Side-chain swaps in a minibinder against an acidobacterial Rieske domain

A binder at this site had to cover exposed nonpolar side chains while also satisfying the amides, lysines and backbone groups around them, since a polar group stripped of water is costly unless it finds a new partner. The target was a Rieske domain-containing protein from an Acidobacteriota bacterium, and the binder was a helical chain of 69 residues. Structures and outcomes alike were computed, so every conclusion about binding is a prediction.

Target sequence: MAGNYQELQAKMTWFKAATLDQLKERKKALVCIQGLDILIVYDSGTVHALENICSHEDASLFEGCIEGDDILCPLHSWRFNYKTGSCLTGDDFDLPVYKTKIVNNTIWVDVEE

Starting binder sequence: SNNMTPEELDLRIIFLSAEMLNASDEEANKLDDEIATLMKQKGDDVKTNDDVADLIQIYYMKFRALAAQ

Folding the sequences together gives this model.
Amino acid sequence: MAGNYQELQAKMTWFKAATLDQLKERKKALVCIQGLDILIVYDSGTVHALENICSHEDASLFEGCIEGDDILCPLHSWRFNYKTGSCLTGDDFDLPVYKTKIVNNTIWVDVEE
Amino acid sequence: SNNMTPEELDLRIIFLSAEMLNASDEEANKLDDEIATLMKQKGDDVKTNDDVADLIQIYYMKFRALAAQ
């Protein structure tokens, strides 16, 4: 019997985001989890998740271009490292990143900070 | 035991899903397969690992409803 519901609920912060096959083919996916728009990026066997809304002008980073470790915003080419969320173009514009896990063919994202 | 009630199977699936998502990669894959087995035992329609992931979210919603006041 689950004797401690609060402890179990605290562990239930992971959500299905994409399949690995889809992500390998497309390199990027966009998912909405609990009202958050999350960009998922595939890089050589690893998966990264970050805020999809560009902190500069609220454009969707999913519509941008990947260059190496960076995603470029489609409006003004603001540059974010998709592994760390670091904004390379301006100070104090870093984006939140989320933990990911690959289980078989499923990509999971932890929306707990 | 062969005598789990449907409710006991629900809770076991939920517990194992939380363990899977907090485990090492190798253990997580094993738990995913164990969860699939329990879901099939309950009569869930599981064809692929993608079905397991979709069903886990449904089991989480059931659990949240039970835990809410």

The binder's first helix lay against the target's Leu8, Trp14, Val103 and Trp108, and its second against Lys101, Val103 and Asn104. The third ran from Asn104 past Lys16 and Trp108 to the target helix bearing Tyr5 and Gln9. Each step was made from, and compared with, the best design so far, called the baseline.

Step 1. The swap p.Asn29Asp replaced a second-helix amide that rested on the target's Asn104 and hydrogen-bonded to its backbone. The variant was predicted to engage the target far less tightly than the baseline and was dropped. No reliable complex emerged. Losing a hydrogen-bond donor and adding a charge may have mattered, though perhaps only in this particular sequence context.

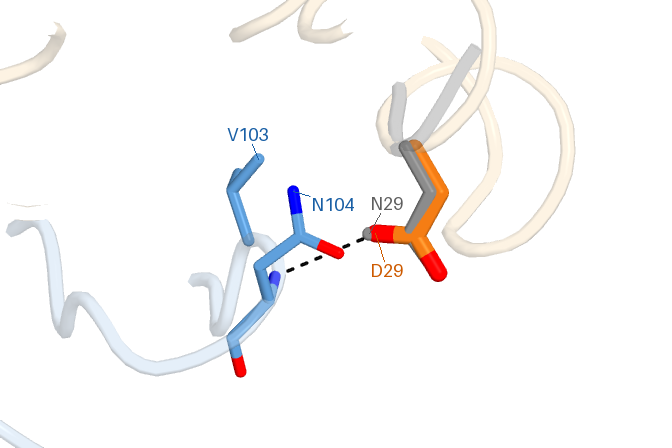
The p.Asn29Asp swap near target Val103 and Asn104, with the old side chain gray, the new one orange and target residues blue. These views use one predicted model apiece and draw its polar contacts as dashes; a bond that most other predictions lack is treated as absent in the text.

Step 2. In p.Ala53Asp, an acid replaced a third-helix methyl group nestled against the target's Lys16, Thr106 and Trp108. Predicted affinity fell, and the baseline stood. Asp53 touched and hydrogen-bonded to Thr106 but left the other two. The binder gained contacts near target Tyr5 and Trp14, while its Asn29 lost the bond to Asn104. The niche probably suited a smaller side chain.

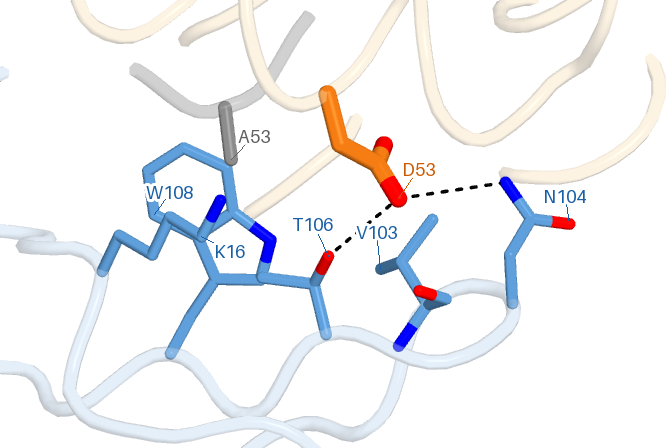
The p.Ala53Asp swap among target Lys16, Thr106 and Trp108.

Step 3. Near the end of the third helix, p.Ala67Thr altered a residue that only grazed the target's Tyr5 and Gln9. When it was modeled, the complex was greatly destabilized, so alanine stayed. The binder could not be placed with confidence. Branched threonine suits helices poorly, but such faint contacts did not explain so large a loss.

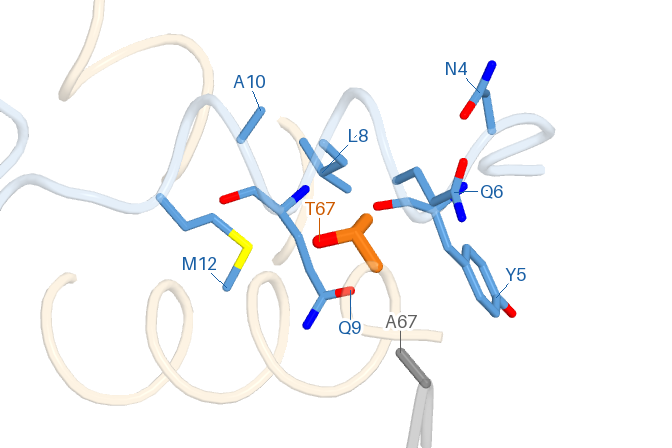
The p.Ala67Thr variant laid onto the earlier pose, near target Tyr5 and Gln9.

Step 4. The swaps p.Ala23Leu and p.Ala53Leu came together. Ala23, in a binder loop, made a backbone hydrogen bond to the target's Lys101, while Ala53 sat against Lys16, Thr106 and Trp108. The pair was predicted to bind far less tightly and was discarded. There was no dependable pose to inspect. Crowding at position 53 was plausible, but the two effects could not be separated.

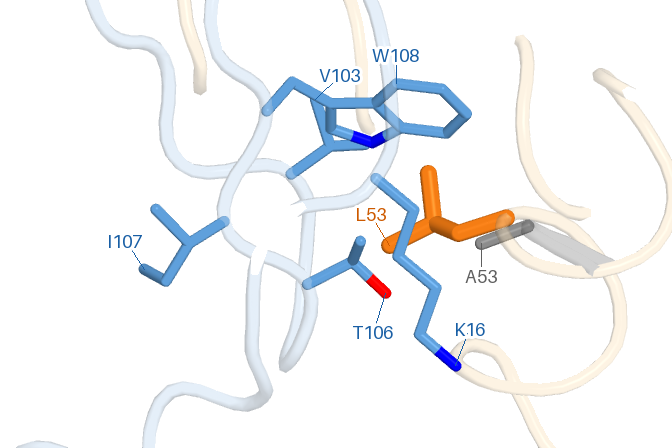
The p.Ala53Leu swap near target Lys16, Thr106 and Trp108, with the variant laid onto the earlier pose.

Step 5. Two acids were replaced in p.Asp25Trp and p.Asp50Leu. Asp25, in the second helix, formed a salt bridge with the target's Lys101, while Asp50, in the third, brushed Lys16, Thr19, Asn105 and Thr106. Computed affinity dropped sharply, and neither swap was kept. The binder's placement became uncertain. Nonpolar groups may have been poor partners for these polar surroundings, though neither swap was tested alone.

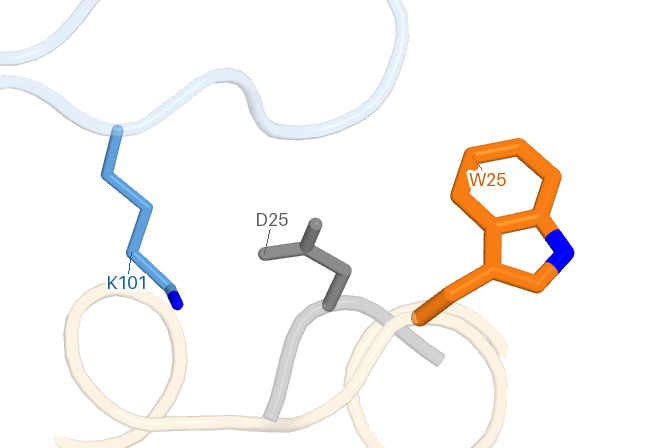
The p.Asp25Trp swap beside target Lys101, with the variant laid onto the earlier pose.

Step 6. The third helix received p.Asp54Gln and p.Phe63Ala. Asp54 had formed a salt bridge with the target's Lys16, and Phe63 had covered Tyr5, Leu8, Gln9 and Met12. The modeled complex was destabilized, and the baseline remained. Gln54 scarcely reached Lys16, and Ala63 retained only Met12, although binder Leu11 and Leu66 now met Tyr5. The lost charge pair, the lost nonpolar cover or both could have been responsible.

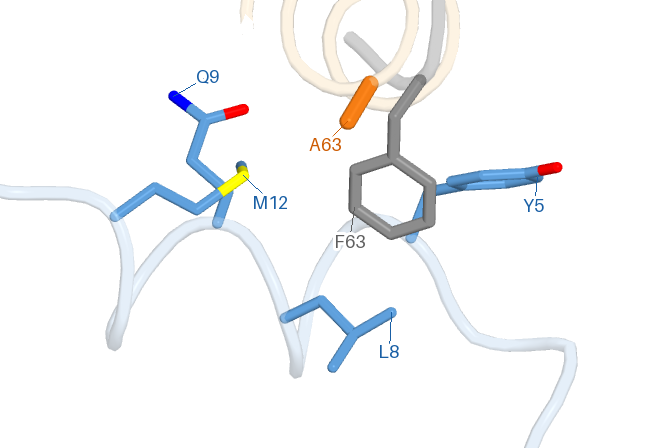
The p.Phe63Ala swap near target Tyr5, Leu8, Gln9 and Met12.

Step 7. The swap p.Arg64Lys changed a third-helix residue that lay on the target's Met12 and hydrogen-bonded to its backbone. This binder was predicted to engage the target more tightly and became the baseline. Lys64 held no persistent contact, but binder Asp33 gained a hydrogen bond to target Asn104. The benefit may have been indirect, since the lysine's own contacts did not account for it.

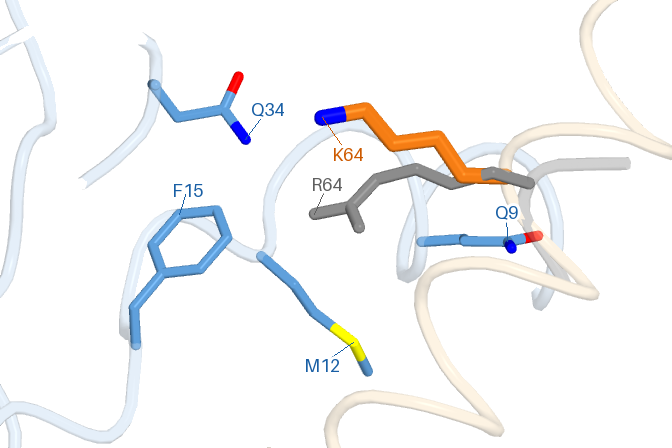
The p.Arg64Lys swap near target Gln9, Met12 and Phe15.

Step 8. The swaps p.Ile14Gln and p.Asn29Tyr removed a first-helix side chain touching the target's Leu8 and the amide bonded to the backbone of Asn104. Predicted affinity fell steeply, and both were dropped. No credible arrangement of the chains was found. Glutamine may have matched Leu8 poorly, or tyrosine may have been too bulky beside Asn104.

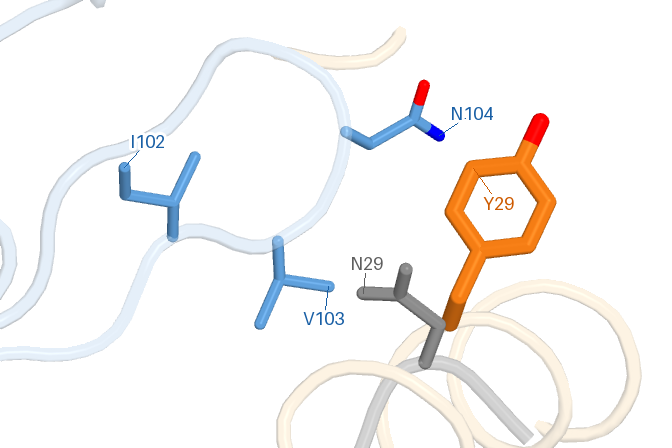
The p.Asn29Tyr swap near target Ile102, Val103 and Asn104.

Step 9. Next came p.Asp50Thr, at an acid that in this baseline touched and hydrogen-bonded to the target's Asn105. The modeled complex was strongly destabilized, so aspartate stayed. Thr50 made no lasting contact, and the binder shifted: its Ile56 and Tyr60 reached target Met12 and Gln9, while its Asn49 left Asn104 and its Ala53 left Lys16 and Thr106. The carboxylate had probably helped to position the third helix.

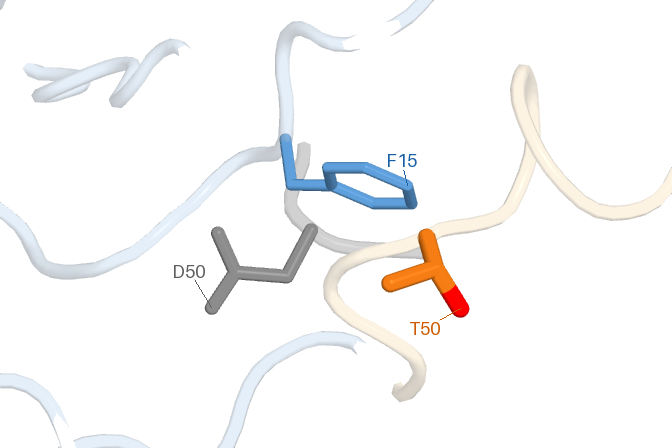
The p.Asp50Thr swap near target Phe15, with the old binder laid onto the new pose.

Step 10. In the second helix, p.Asp33Asn neutralized an acid hydrogen-bonded to the target's Asn104. The variant was predicted to bind about as tightly as the baseline and was not adopted. Asn33 preserved the bond, and binder Tyr60 gained one to the backbone of target Gln9. Hydrogen bonding here apparently did not require a charge.

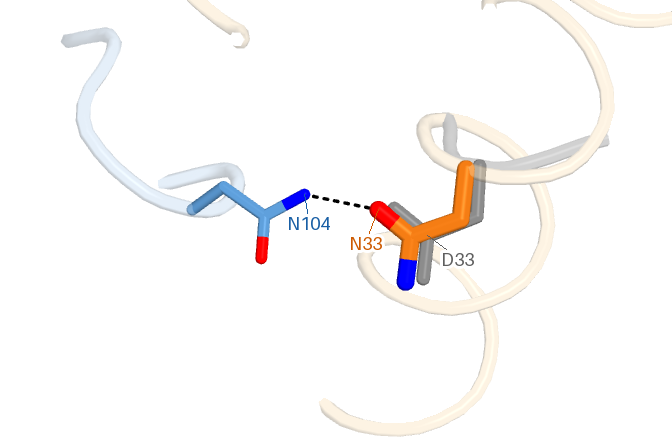
The p.Asp33Asn swap beside target Asn104.

Step 11. The swap p.Tyr59Arg altered a third-helix residue with no consistent target contact. Computed affinity was essentially unchanged, and tyrosine was retained. Arg59 also stayed clear of the target, and light contacts were traded elsewhere. The position probably lay outside the interface.

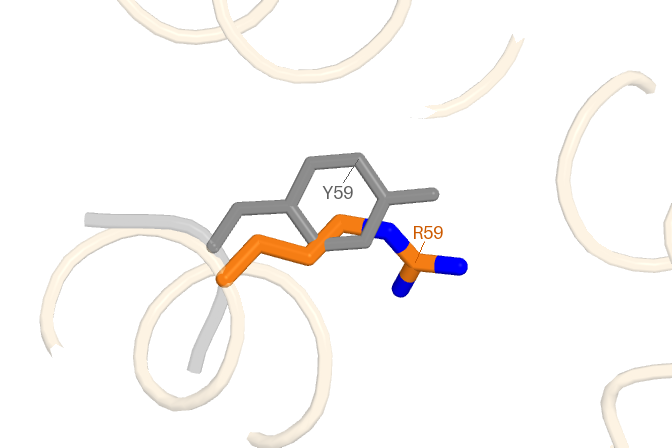
The p.Tyr59Arg swap, with no target residue close enough to be drawn.

Step 12. The swaps p.Gln57Leu and p.Lys64Leu were combined in the third helix. Gln57 had skimmed the target's Phe15 and Trp108, and Lys64 had lacked a regular partner. In the model the complex was greatly destabilized, and the pair was discarded. No trustworthy pose remained. Leucine side chains cannot form hydrogen bonds, but the sparse earlier contacts offered no clear explanation.

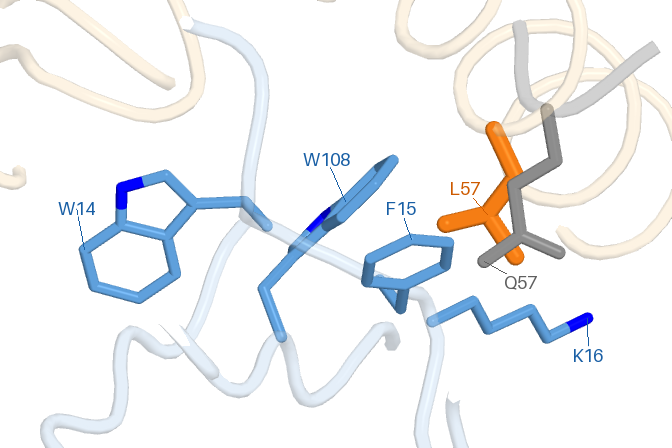
The p.Gln57Leu swap near target Trp14, Phe15 and Trp108, with the variant laid onto the earlier pose.

Step 13. With p.Leu21Phe, an aromatic ring replaced a first-helix leucine resting against the target's Trp14 and Trp108. The binder was predicted to engage the target more tightly and became the baseline. Phe21 kept both partners, while binder Ala67 reached target Tyr5 and binder Asp50 lost its bond to Asn105. The broader, flat side chain probably fitted the two indole rings better.

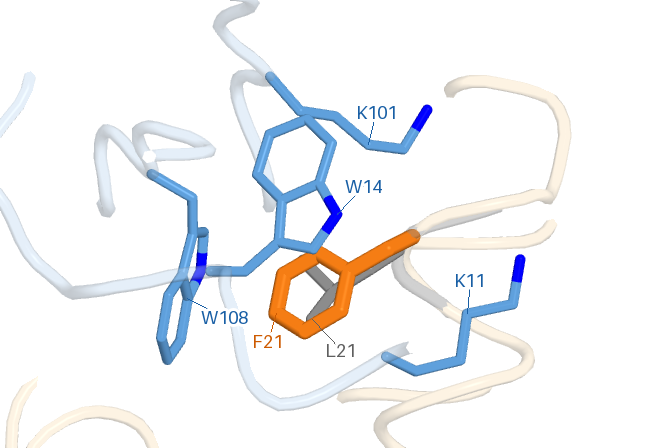
The p.Leu21Phe swap beside target Trp14 and Trp108.

Step 14. The swap p.Ala53Phe put a ring where the methyl group met the target's Lys16, Thr106 and Trp108. Predicted affinity dropped sharply, and alanine remained. The binder found no well-defined position. Together with the aspartate and leucine variants, this suggested that the niche lacked room for larger side chains, whatever their polarity.

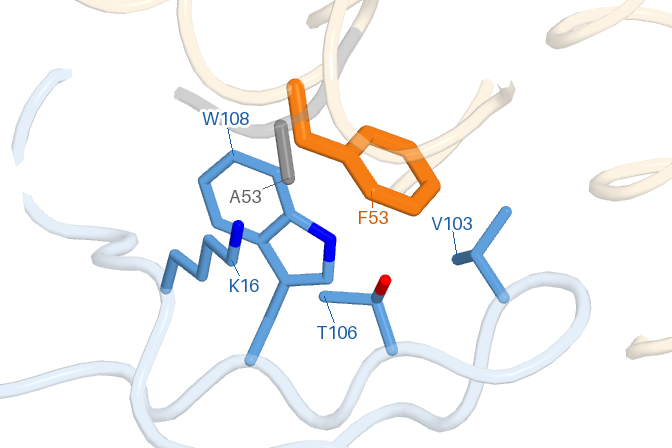
The p.Ala53Phe swap among target Lys16, Val103, Thr106 and Trp108.

Step 15. Here p.Asn29Asp was paired with p.Asp32Glu in the second helix. Asn29 had touched the target's Asn104 and bonded to its backbone, while Asp32 had touched Val103 and bonded to Asn104. The modeled complex was stabilized, and both swaps entered the baseline. All these contacts survived, and the longer Glu32 also lay against Asn104. Binder Gln57 gained hydrogen bonds to the backbone of target Trp14 and Lys16, although third-helix contacts with Tyr5 and Met12 thinned and Ala53 left Trp108. Given step 1, Asp29 evidently depended on context, supplied perhaps by Glu32 or by the swaps already kept.

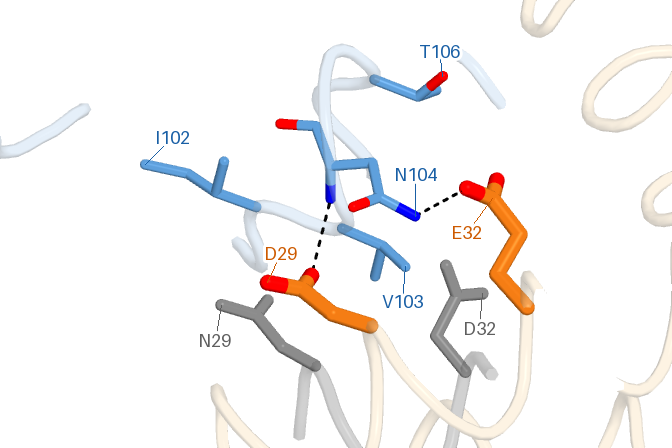
The p.Asn29Asp and p.Asp32Glu swaps near target Val103, Asn104 and Thr106.

Step 16. The swap p.Lys64Leu was made alone. In this baseline, Lys64 lay against the target's Thr13 and hydrogen-bonded to the backbone of Gln9, Ala10 and Met12. The variant was predicted to bind far less tightly and was dropped. Leu64 merely brushed Tyr5 and Gln9, while binder Asp33 lost its bond to Asn104 and Asp50 its salt bridge to Lys16. The lysine's amine had probably served backbone carbonyls at the end of the target helix, which leucine could not do.

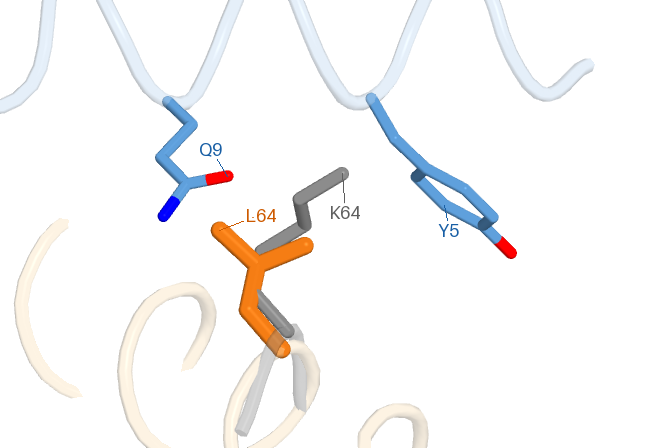
The p.Lys64Leu swap near target Tyr5 and Gln9, with the old binder laid onto the new pose.

The best design was that of step 15, carrying p.Leu21Phe, p.Asn29Asp, p.Asp32Glu and p.Arg64Lys. It was predicted to bind far better than the starting design, through a confidently modeled interface.

Final binder sequence: SNNMTPEELDLRIIFLSAEMFNASDEEADKLEDEIATLMKQKGDDVKTNDDVADLIQIYYMKFKALAAQ

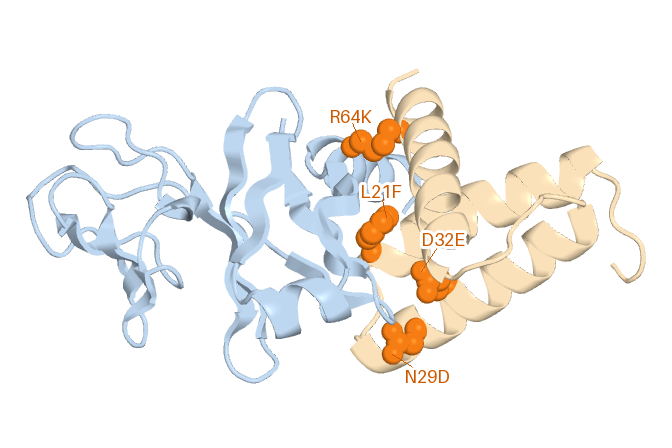
The whole final complex, with the target pale blue, the binder pale orange and side chains that differ from the start as orange spheres.

Overall, the predictions favored a nonpolar center with polar anchors around it. Binder Phe21 suited the target's Trp14 and Trp108, and Met20, Ala28 and Ile56 completed the cover over Val103 and Trp108. Target Asn104 was best served by hydrogen-bonding partners at binder positions 29, 32 and 33, with Asp29 favored only in the design that also carried Glu32, and with either acid or amide at 33. Binder Asp25 paired with target Lys101, and Asp50 and Asp54 with Lys16. Binder Gln57, Tyr60 and Lys64 bonded to exposed target backbone between Gln9 and Lys16, with lysine preferred at 64 to arginine or leucine.

The predictions argued against enlarging binder Ala53, placing threonine at 50 or 67, and exchanging the polar anchors for nonpolar groups. The importance of binder Asp25, Asp54, Gln57 and Phe63 remained less certain, because each was altered only alongside another swap.